Interviewer: The target is the N-terminal domain of DsbD, a bacterial thiol:disulfide interchange protein.
Target sequence: MFLMEPFKFYLVVISFYAFAFSASAEEVFTSAVPLEADKAFVIDHMVTGPNEVVVRWQISENYYLYKKKFIFSSKDFYIEDVNFPAGAVKFDEFFGLSEIYYNVMETTLQISPKISGITMGILEVAYQGCWEGGVCYPLARKSLQIRDL
Starting antibody, heavy-chain then light-chain variable domain: VH: DVQLQESGPSLVKPSQTLSLTCSVTGDSVTSGFWSWIRKFPGNRLEYMGYVDKSGKAYYNPSLKSRISITRDTSKNQYYLDLNSVTTEDTATYYCANAALRYWGQGTLVTVSA VL: DIVLTQSPATLSVTPGNSVSLSCRASQSVVFGPHWYQQKSHESPRLLIKYVTTLASGIPSRFSGSGSGTDFTLSINSVETEDFGMYFCQQWSPSSVTFGGGTKLEIK

Modelled complex:
């Protein structure tokens, strides 16, 4: 059985592993201004099944998006359903009492081509958010390319 | 109602550290974003930086290596430290929330030999 | 950085008359400008946010307008309590900047 001799080298590997967890503190100087909209709110999308698209926002720390400001439209697709997750309740001076998202927001859309057999087109999305320090962005608009529905 | 009040020395010598305190009442220092602003002679205003709800600070790049904004949640206060001051740091210093809606009354700090 | 240039530096007006204060940006402004009033021995007070939105508790004689790079604070029928300094302010991805101010004084 090869069990006794080669397995002793495993302890050396563990030593390297422990070495990798030593991290030094790193000072980060970030400007005291809001991020550019596309850095504060990073949007992506993916076709996840027949007639199904997931749209995802990565939301920077100290930023949030309003649930009620998400608007989907398309000249190429019928939008049959949009599934929003539950958000958090927040009062702010811009829209008052609102439902909002932090960190990550994913919504699942059920869509179908307006023209049978067409597998590509454009999904338009609008969204709006704020920096939690009290600065709110104008409504953002993006065109999402759907290539292989 | 949120109120902010600055305190600290009115005179600081060149090369020393300018240290100011802002006392927050009517809100918790942990539930808001809190900033420092200064107004130079001649009415030029400069946003110096802020501290967020978690205590992480964000600074104007022009002050990068000299500025520190910290807080003490038990005293409901936050602080400005500005290192290595010169006469060009003579200004009225304000504490405010980060969005600049609520301001303290301001405190004049003179940097002079 | 976006430079905000306010004009005139000083504006003399008789109470009851209307005035307009100019704020010009070196490039298009995304967040604001906002307008502040600072009277003698007082802290700044927010008047207008996001070009046109009147802040809570501010009299309706104050209004804001403009777009692109040219912005205006208007005071309809100036009252004696309105004399003081006025600043415009903006947020950009690279900086927070203020205008140099306009002093509104009695004529």
């Amino acid at each position: 059985m090869f069990l006794m001799e080669p397995f002793k080298f495993y302890l050396v590997v563990i030593s390297f592993y422990a070495f990798a967890f030593s991290a030094s503190a790193e000072e980060v100087f970030t400007s005291a201004v809001p991020l550019e909209a596309d850095k504060a709110f990073v949007i992506d999308h993916m076709v996840t099944g027949p007639n199904e698209v997931v749209v995802r926002w990565q939301i920077s720390e100290n930023y949030y998006l309003y649930k009620k400001k998400f608007i989907f439209s398309s000249k190429d697709f019928y939008i049959e359903d949009v599934n929003f997750p539950a958000g958090a309740v927040k009062f702010d001076e811009f829209f008052g009492l609102s439902e909002i998202y932090y960190n990550v927001m994913e919504t699942t859309l059920q869509i179908s081509p307006k023209i049978s057999g067409i597998t590509m087109g454009i999904l338009e999305v609008a969204y709006q958010g704020c920096w939690e320090g009290g600065v709110c962005y104008p409504l953002a608009r993006k065109s999402l390319q759907i290539r292989d529905l | 109602d949120v109120q902010l009040q600055e305190s600290g020395p009115s005179l600081v010598k060149p090369s020393q550290t300018l240290s100011l305190t802002c006392s927050v009442t009517g809100d918790s220092v942990t539930s808001g974003f809190w900033s420092w602003i200064r107004k130079f002679p001649g009415n030029r205003l400069e946003y110096m930086g802020y501290v967020d709800k978690s205590g992480k600070a964000y600074y104007n790049p022009s002050l990068k290596s000299r500025i520190s904004i910290t807080r003490d949640t038990s005293k409901n206060q936050y602080y400005l430290d500005l290192n290595s001051v010169t006469t060009e740091d003579t200004a009225t210093y304000y504490c405010a929330n980060a969005a600049l809606r609520y301001w303290g009354q301001g405190t004049l700090v003179t940097v002079s030999a | 950085d976006i430079v905000l240039t306010q004009s005139p530096a000083t504006l003399s007006v008789t109470p009851g008359n209307s005035v307009s204060l100019s704020c010009r940006a070196s490039q298009s402004v995304v967040f604001g400008p906002h307008w502040y009033q600072q009277k003698s021995h007082e802290s700044p007070r927010l008047l207008i946010k996001y070009v046109t939105t009147l802040a809570s508790g501010i009299p309706s004689r104050f209004s804001g307008s403009g777009s692109g790079t040219d912005f205006t604070l208007s005071i309809n029928s100036v009252e004696t309590e309105d004399f003081g300094m006025y600043f415009c302010q903006q947020w950009s991805p690279s900086s927070v900047t203020f205008g140099g101010g306009t002093k509104l004084e009695i004529k």
Everything said here about structure or binding comes from computed prediction; none of it is measured.

Interviewer: Counting sequentially along each chain, the first variant combines heavy-chain D52→S/Y58→G with light-chain P93→S. In CDR-H2, D52 H-bonds to the target's N62 but sits near the like-charged E61, while Y58 packs against T30 and A32 and H-bonds to N62. In CDR-L3, P93 packs against E36. Does this variant show enhanced predicted affinity over the parent sequence?

Designer: No, diminished: the prediction is plainly worse, and the parent sequence stays. The model finds no trustworthy placement, so there are no new contacts to read. One likely factor is Y58→G, which deletes a whole aromatic side chain, but the three swaps can't be separated.

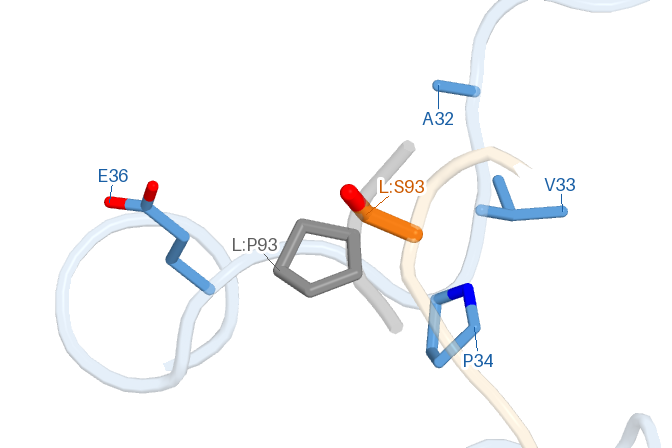
Light-chain P93→S, with the old side chain in gray, the new one in orange and the target's A32, V33, P34 and E36 in blue. In every panel, a dashed line is a polar contact in that particular model; a bond that most other predictions lack is treated as absent in the text.

Interviewer: Now assume heavy-chain K56→R and light-chain A55→E/W91→F are introduced. K56, in CDR-H2, only grazes the target's E61. A55, in CDR-L2, has no steady contact, and W91, in CDR-L3, packs against P34, W131 and V135. Is binding predicted to drop?

Designer: No, it's predicted to rise, and by a lot. All three swaps carry forward into the parent sequence. R56 now forms a salt bridge with E61, F91 packs against V33 and V135, and E55 still touches nothing steadily. Nearby, light-chain S92 gains a backbone H-bond with V33. A positive charge facing an acidic residue probably helps, though the smaller ring at 91 may matter as much.

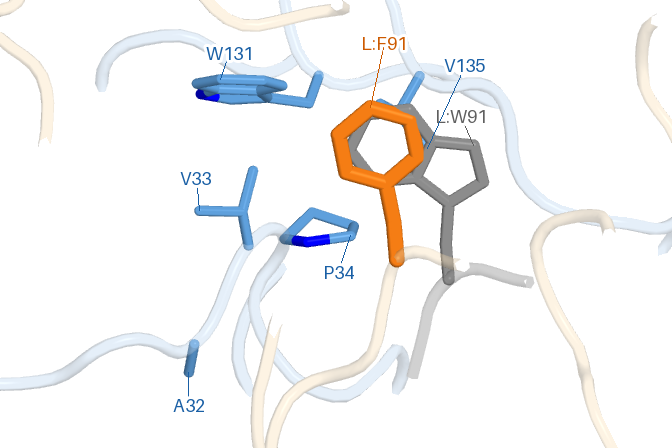
Light-chain W91→F beside the target's A32, V33, P34, W131 and V135.

Interviewer: Take heavy-chain S54→H/R56→N with light-chain S92→I. S54 grazes the target's E61, R56 holds its salt bridge to that same residue, and S92 makes its backbone H-bond with V33. Do these swaps affect how the antibody is predicted to bind?

Designer: They seem to: predicted binding weakens severely, and the parent sequence is kept. No reliable pose emerges. Asparagine carries no charge, so it can't replace the salt bridge to E61. That is a plausible part of the loss, not a proven one.

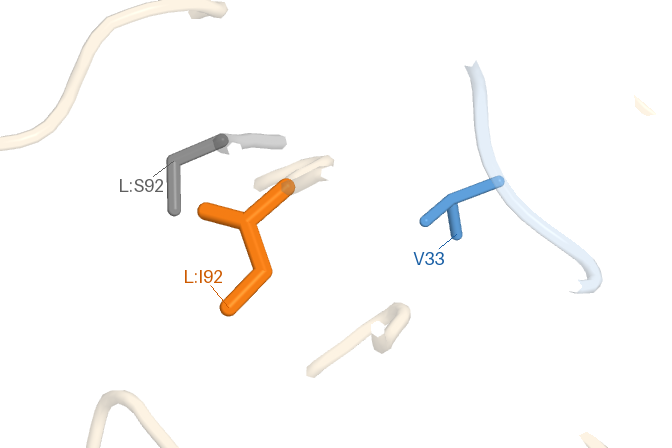
Light-chain S92→I next to the target's V33.

Interviewer: The next variant is heavy-chain F33→T/D52→L. F33, in CDR-H1, packs against the target's N62, W131, E132 and G133. D52 now only brushes N62. Is the predicted affinity enhanced over the parent sequence?

Designer: No, far diminished, so neither swap is retained. The model can't settle on a binding arrangement. Threonine is smaller than phenylalanine and has no ring, so it probably can't cover the same surface, although D52→L changes at the same time.

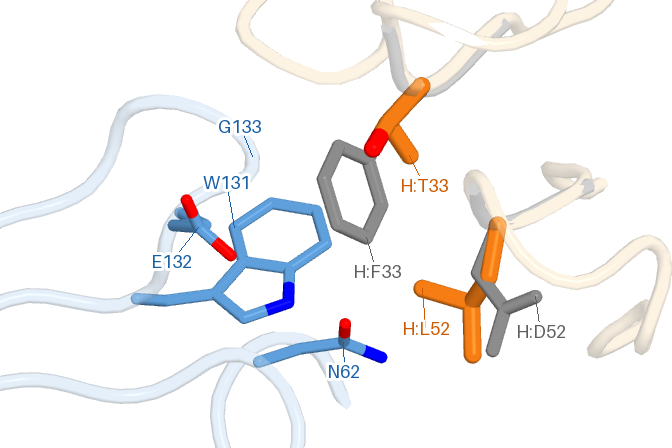
Heavy-chain F33→T/D52→L, laid onto the earlier design's pose, with the target's N62, W131, E132 and G133.

Interviewer: Suppose F33 becomes leucine instead, giving heavy-chain F33→L with light-chain V30→F/P93→I. F33 has the same four target neighbors. V30, in CDR-L1, packs against P138, and P93 against L35 and E36. Is binding predicted to drop?

Designer: Yes, predicted to drop a long way, and the parent sequence stands. Again the prediction offers no dependable pose. Leucine keeps the greasy character but not the flat aromatic ring, which suggests that the ring itself matters at 33. The two light-chain swaps could share the blame.

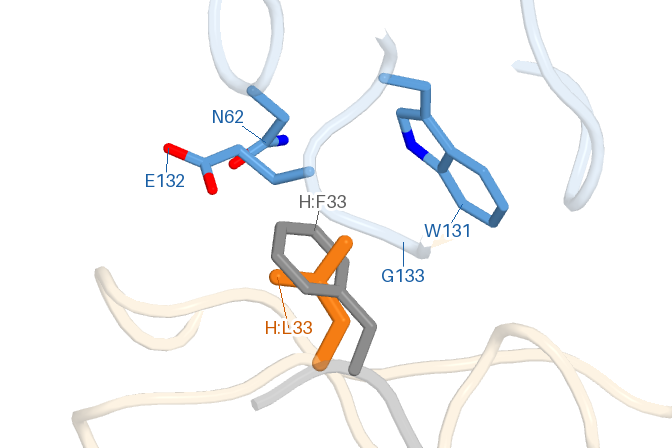
Heavy-chain F33→L facing the target's N62, W131, E132 and G133.

Interviewer: Consider heavy-chain A57→Y with light-chain S92→D. A57, in CDR-H2, makes a backbone H-bond with the target's V28, and S92 makes one with V33. Does this pair change predicted binding?

Designer: It seems to: predicted binding weakens greatly, and the pair is dropped. Y57 packs against E27, but the backbone H-bond to V28 is gone. D92 merely skims V33 and P34, without the earlier H-bond. Neighboring Y59 also loses its backbone H-bond to T30. Tyrosine's bulk may push the loop away from the target strand, though D92 could contribute.

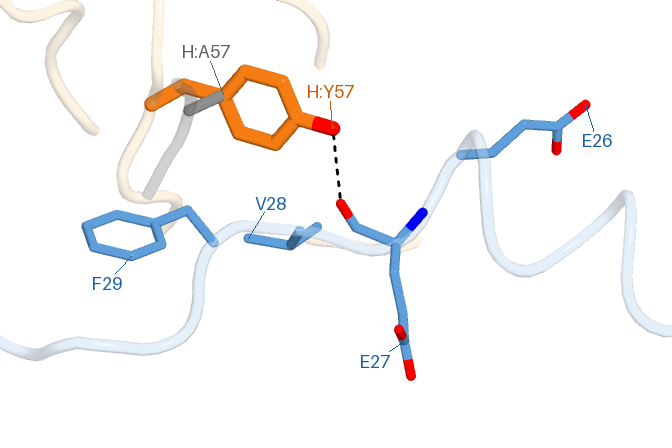
Heavy-chain A57→Y alongside the target's E26, E27, V28 and F29.

Interviewer: Then comes heavy-chain D52→Q with light-chain V96→T. D52 brushes the target's N62, while V96, in CDR-L3, packs against V33. Does the variant show better predicted affinity?

Designer: No, much diminished; the parent sequence remains. Q52 does gain an H-bond to N62, but T96 has no steady contact. Elsewhere, heavy-chain Y59 loses its packing on F29 and its backbone H-bond to T30. Threonine is more polar than valine, so it probably suits greasy V33 less well. The new H-bond evidently doesn't make up the difference.

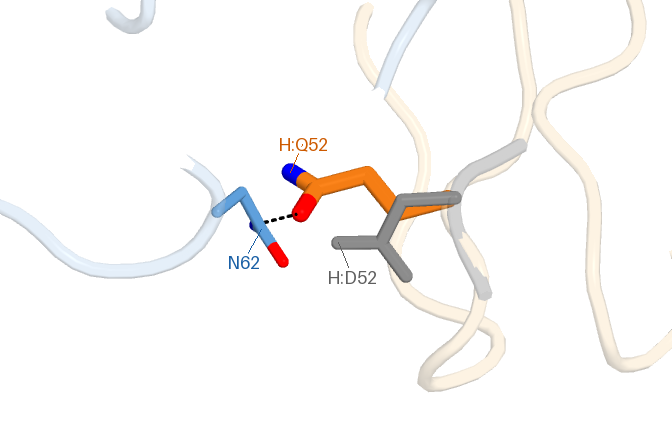
Heavy-chain D52→Q near the target's N62, with the old binder laid onto the new pose.

Interviewer: Assume heavy-chain S54→G and light-chain F31→W. S54 skims the target's E61. F31, in CDR-L1, packs against P34, V135, C136 and Y137. Is binding expected to fall?

Designer: Yes, predicted to fall sharply, so the parent sequence is unchanged. The model doesn't commit to any pose. Tryptophan is larger than phenylalanine and may not fit where F31 sits among four target residues. S54→G can't be excluded as a cause.

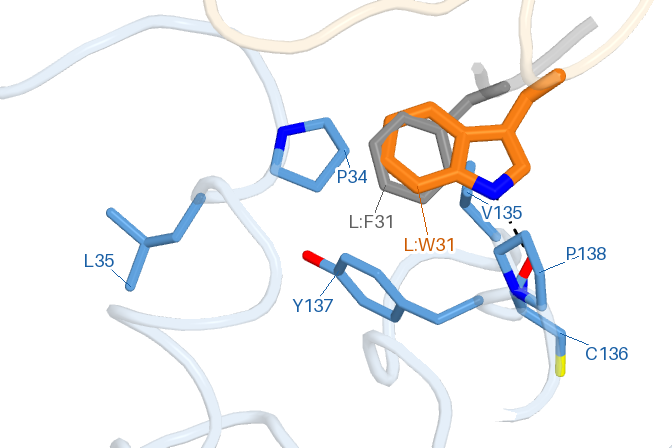
Light-chain F31→W with the target's P34, L35, V135, C136, Y137 and P138.

Interviewer: What about heavy-chain Y59→K with light-chain S95→G? Y59, in CDR-H2, packs against the target's E27 and F29 and makes backbone H-bonds with V28 and T30. S95, in CDR-L3, lightly touches S31 and A32. Is there any predicted effect?

Designer: There seems to be: predicted binding improves plainly, and both swaps join the parent sequence. Yet K59 shows no steady contact here, and G95 only grazes A32. Heavy-chain Y58 picks up packing on S31 and A32. The contacts don't really explain the gain, since so many are lost at 59.

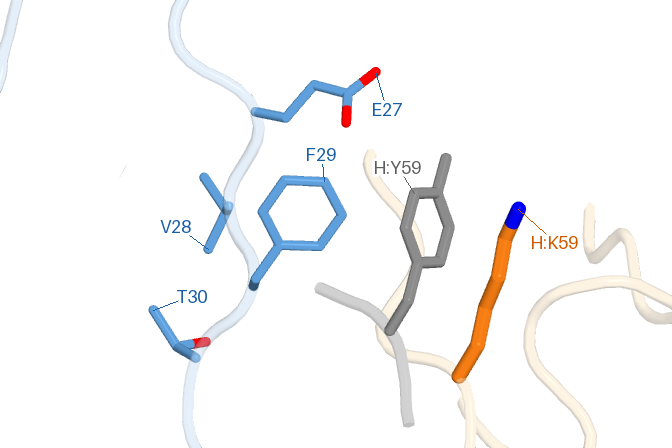
Heavy-chain Y59→K beside the target's E27, V28, F29 and T30.

Interviewer: Next, heavy-chain D52→K/Y102→Q with light-chain G95→E. D52 brushes the target's N62, Y102 in CDR-H3 H-bonds to E93, and G95 grazes A32. Is predicted affinity enhanced?

Designer: No, strongly diminished, and the parent sequence holds. No credible pose appears. A lysine at 52 might look sensible with acidic E61 nearby, so simple charge matching doesn't account for the result, and the contacts don't say which swap does the damage.

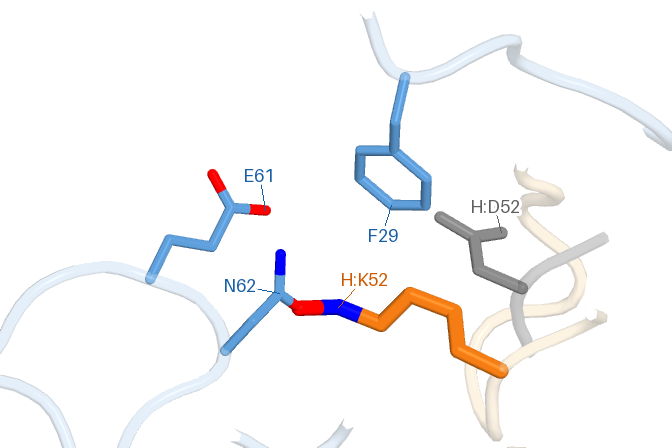
Heavy-chain D52→K with the target's F29, E61 and N62.

Interviewer: Say heavy-chain Y50→F and light-chain P93→I are introduced. Y50, in CDR-H2, packs against the target's V33 and W131. P93 packs against E36 and makes a backbone H-bond with A32. Is binding predicted to drop?

Designer: Yes, predicted to drop heavily, and neither swap is kept. F50 still packs against W131 but trades V33 for F29. I93 moves onto V33 and P34, losing the H-bond to A32. Heavy-chain A98 also leaves W131, and A99 leaves G134. Losing that backbone H-bond probably hurts, but Y50→F may too.

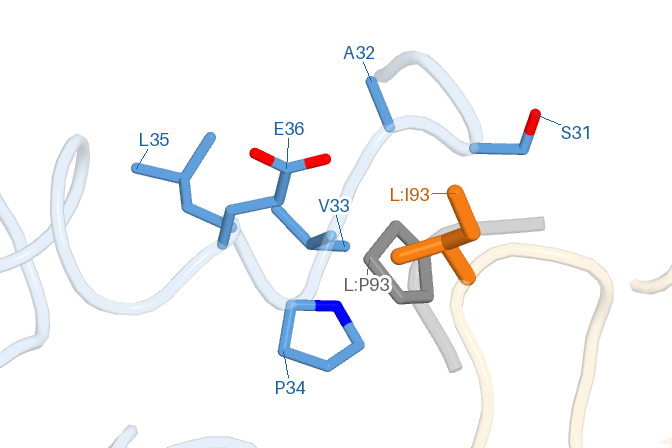
Light-chain P93→I among the target's S31, A32, V33, P34, L35 and E36.

Interviewer: Now an all-heavy-chain variant, Y50→W/A99→V/Y102→F. Y50 packs against the target's V33 and W131, A99 in CDR-H3 packs against G134, and Y102 H-bonds to E93. Does it alter predicted binding?

Designer: It appears to: predicted binding weakens drastically, leaving the parent sequence in place. The interface isn't confidently resolved. Tryptophan and valine are both bulkier than the residues they replace, so crowding is a reasonable guess, with no way to divide it between them.

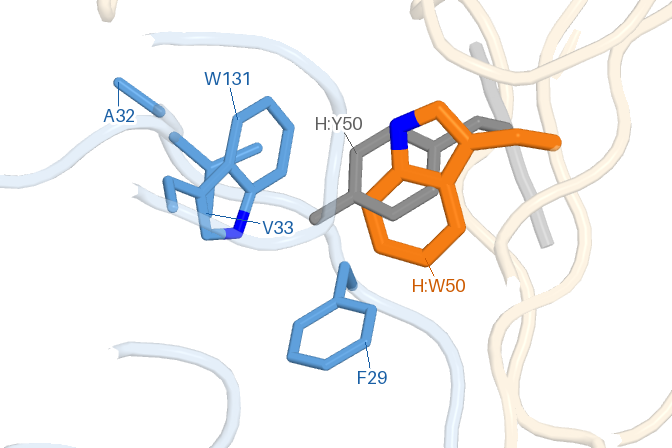
Heavy-chain Y50→W near the target's F29, A32, V33 and W131.

Interviewer: Another variant pairs heavy-chain Y50→V with light-chain F31→Y. Y50 has the same target partners, V33 and W131, and F31 packs against P34, V135, C136 and Y137. Is it predicted to bind more tightly?

Designer: No, far less tightly, so the parent sequence carries on. There is no pose worth trusting. Valine is small and has no ring, so it likely covers less of W131. F31→Y adds a polar hydroxyl in a mostly greasy spot and may also contribute.

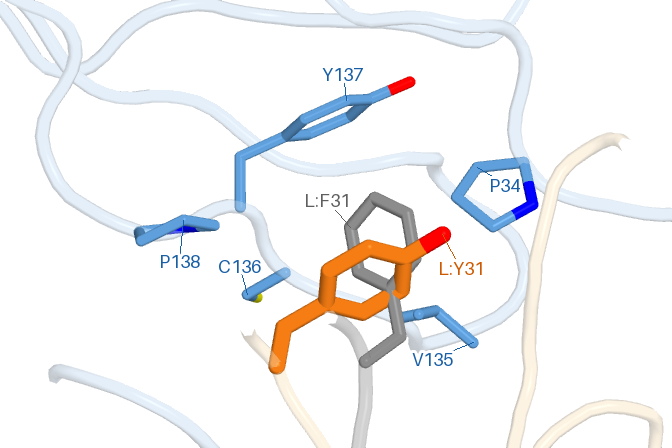
Light-chain F31→Y, laid onto the earlier design's pose, with the target's P34, V135, C136, Y137 and P138.

Interviewer: Assume heavy-chain R56→K and light-chain T52→S. R56 forms the salt bridge with the target's E61, and T52, in CDR-L2, has no steady contact. Does predicted binding go down?

Designer: No, it's predicted to rise plainly, and both swaps enter the parent sequence. K56 forms a salt bridge with E26 instead and packs against E26 and V28. Heavy-chain D52 regains its H-bond to N62, while Y102 loses its H-bond to E93. S52 still touches nothing steadily. Lysine keeps the positive charge and finds another acidic partner, which probably helps.

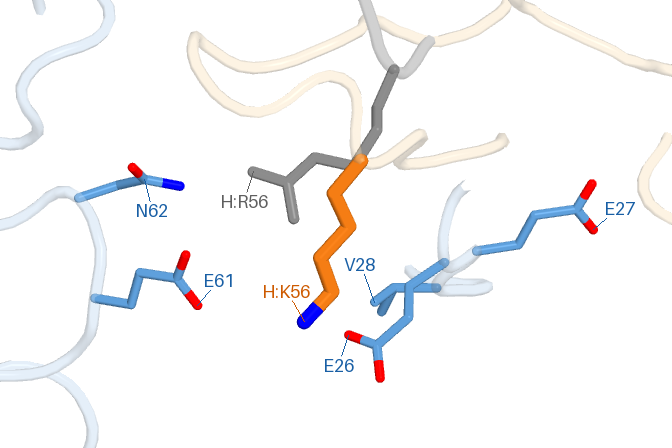
Heavy-chain R56→K with the target's E26, E27, V28, E61 and N62.

Interviewer: Which sequence is the overall best?

Designer: This one, predicted to bind far better than the start. Heavy-chain 56 is back to its original lysine, so the net swaps are heavy-chain Y59→K and light-chain T52→S/A55→E/W91→F/S95→G.
Best design, heavy-chain then light-chain variable domain: VH: DVQLQESGPSLVKPSQTLSLTCSVTGDSVTSGFWSWIRKFPGNRLEYMGYVDKSGKAYKNPSLKSRISITRDTSKNQYYLDLNSVTTEDTATYYCANAALRYWGQGTLVTVSA VL: DIVLTQSPATLSVTPGNSVSLSCRASQSVVFGPHWYQQKSHESPRLLIKYVSTLESGIPSRFSGSGSGTDFTLSINSVETEDFGMYFCQQFSPSGVTFGGGTKLEIK

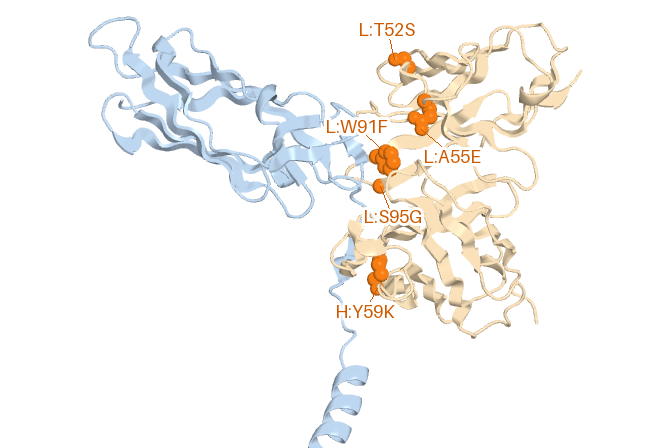
The whole complex, with the target in pale blue, the binder in pale orange and the side chains that differ from the start as orange spheres.

Interviewer: So what does this target want from a binder?

Designer: The predictions favor aromatic rings around the target's W131 and V135: heavy-chain F33 and Y50, and light-chain F31 and F91. Every replacement tried at 33, 50 and light-chain 31 loses, even other aromatics at 50 and 31, though always alongside other swaps.

They also favor positive charge facing the target's acidic residues. In the best design, heavy-chain K53 pairs with E132, K56 with E26, K59 with E27 and R101 with E93.

Backbone H-bonds deserve protection: heavy-chain A57 and K59 along E26, V28 and T30, and light-chain S92 and P93 at V33 and A32. Small A57, S92 and P93 look worth keeping, as does greasy light-chain V96 against V33. Heavy-chain D52 is best left alone too: S, L, Q and K all appear in losing variants, despite its awkward closeness to E61.

What to avoid, then, is an uncharged residue at heavy-chain 56, bulk at 57, or a lost ring at 33. Because swaps arrive together, these are leanings from predictions, not isolated effects.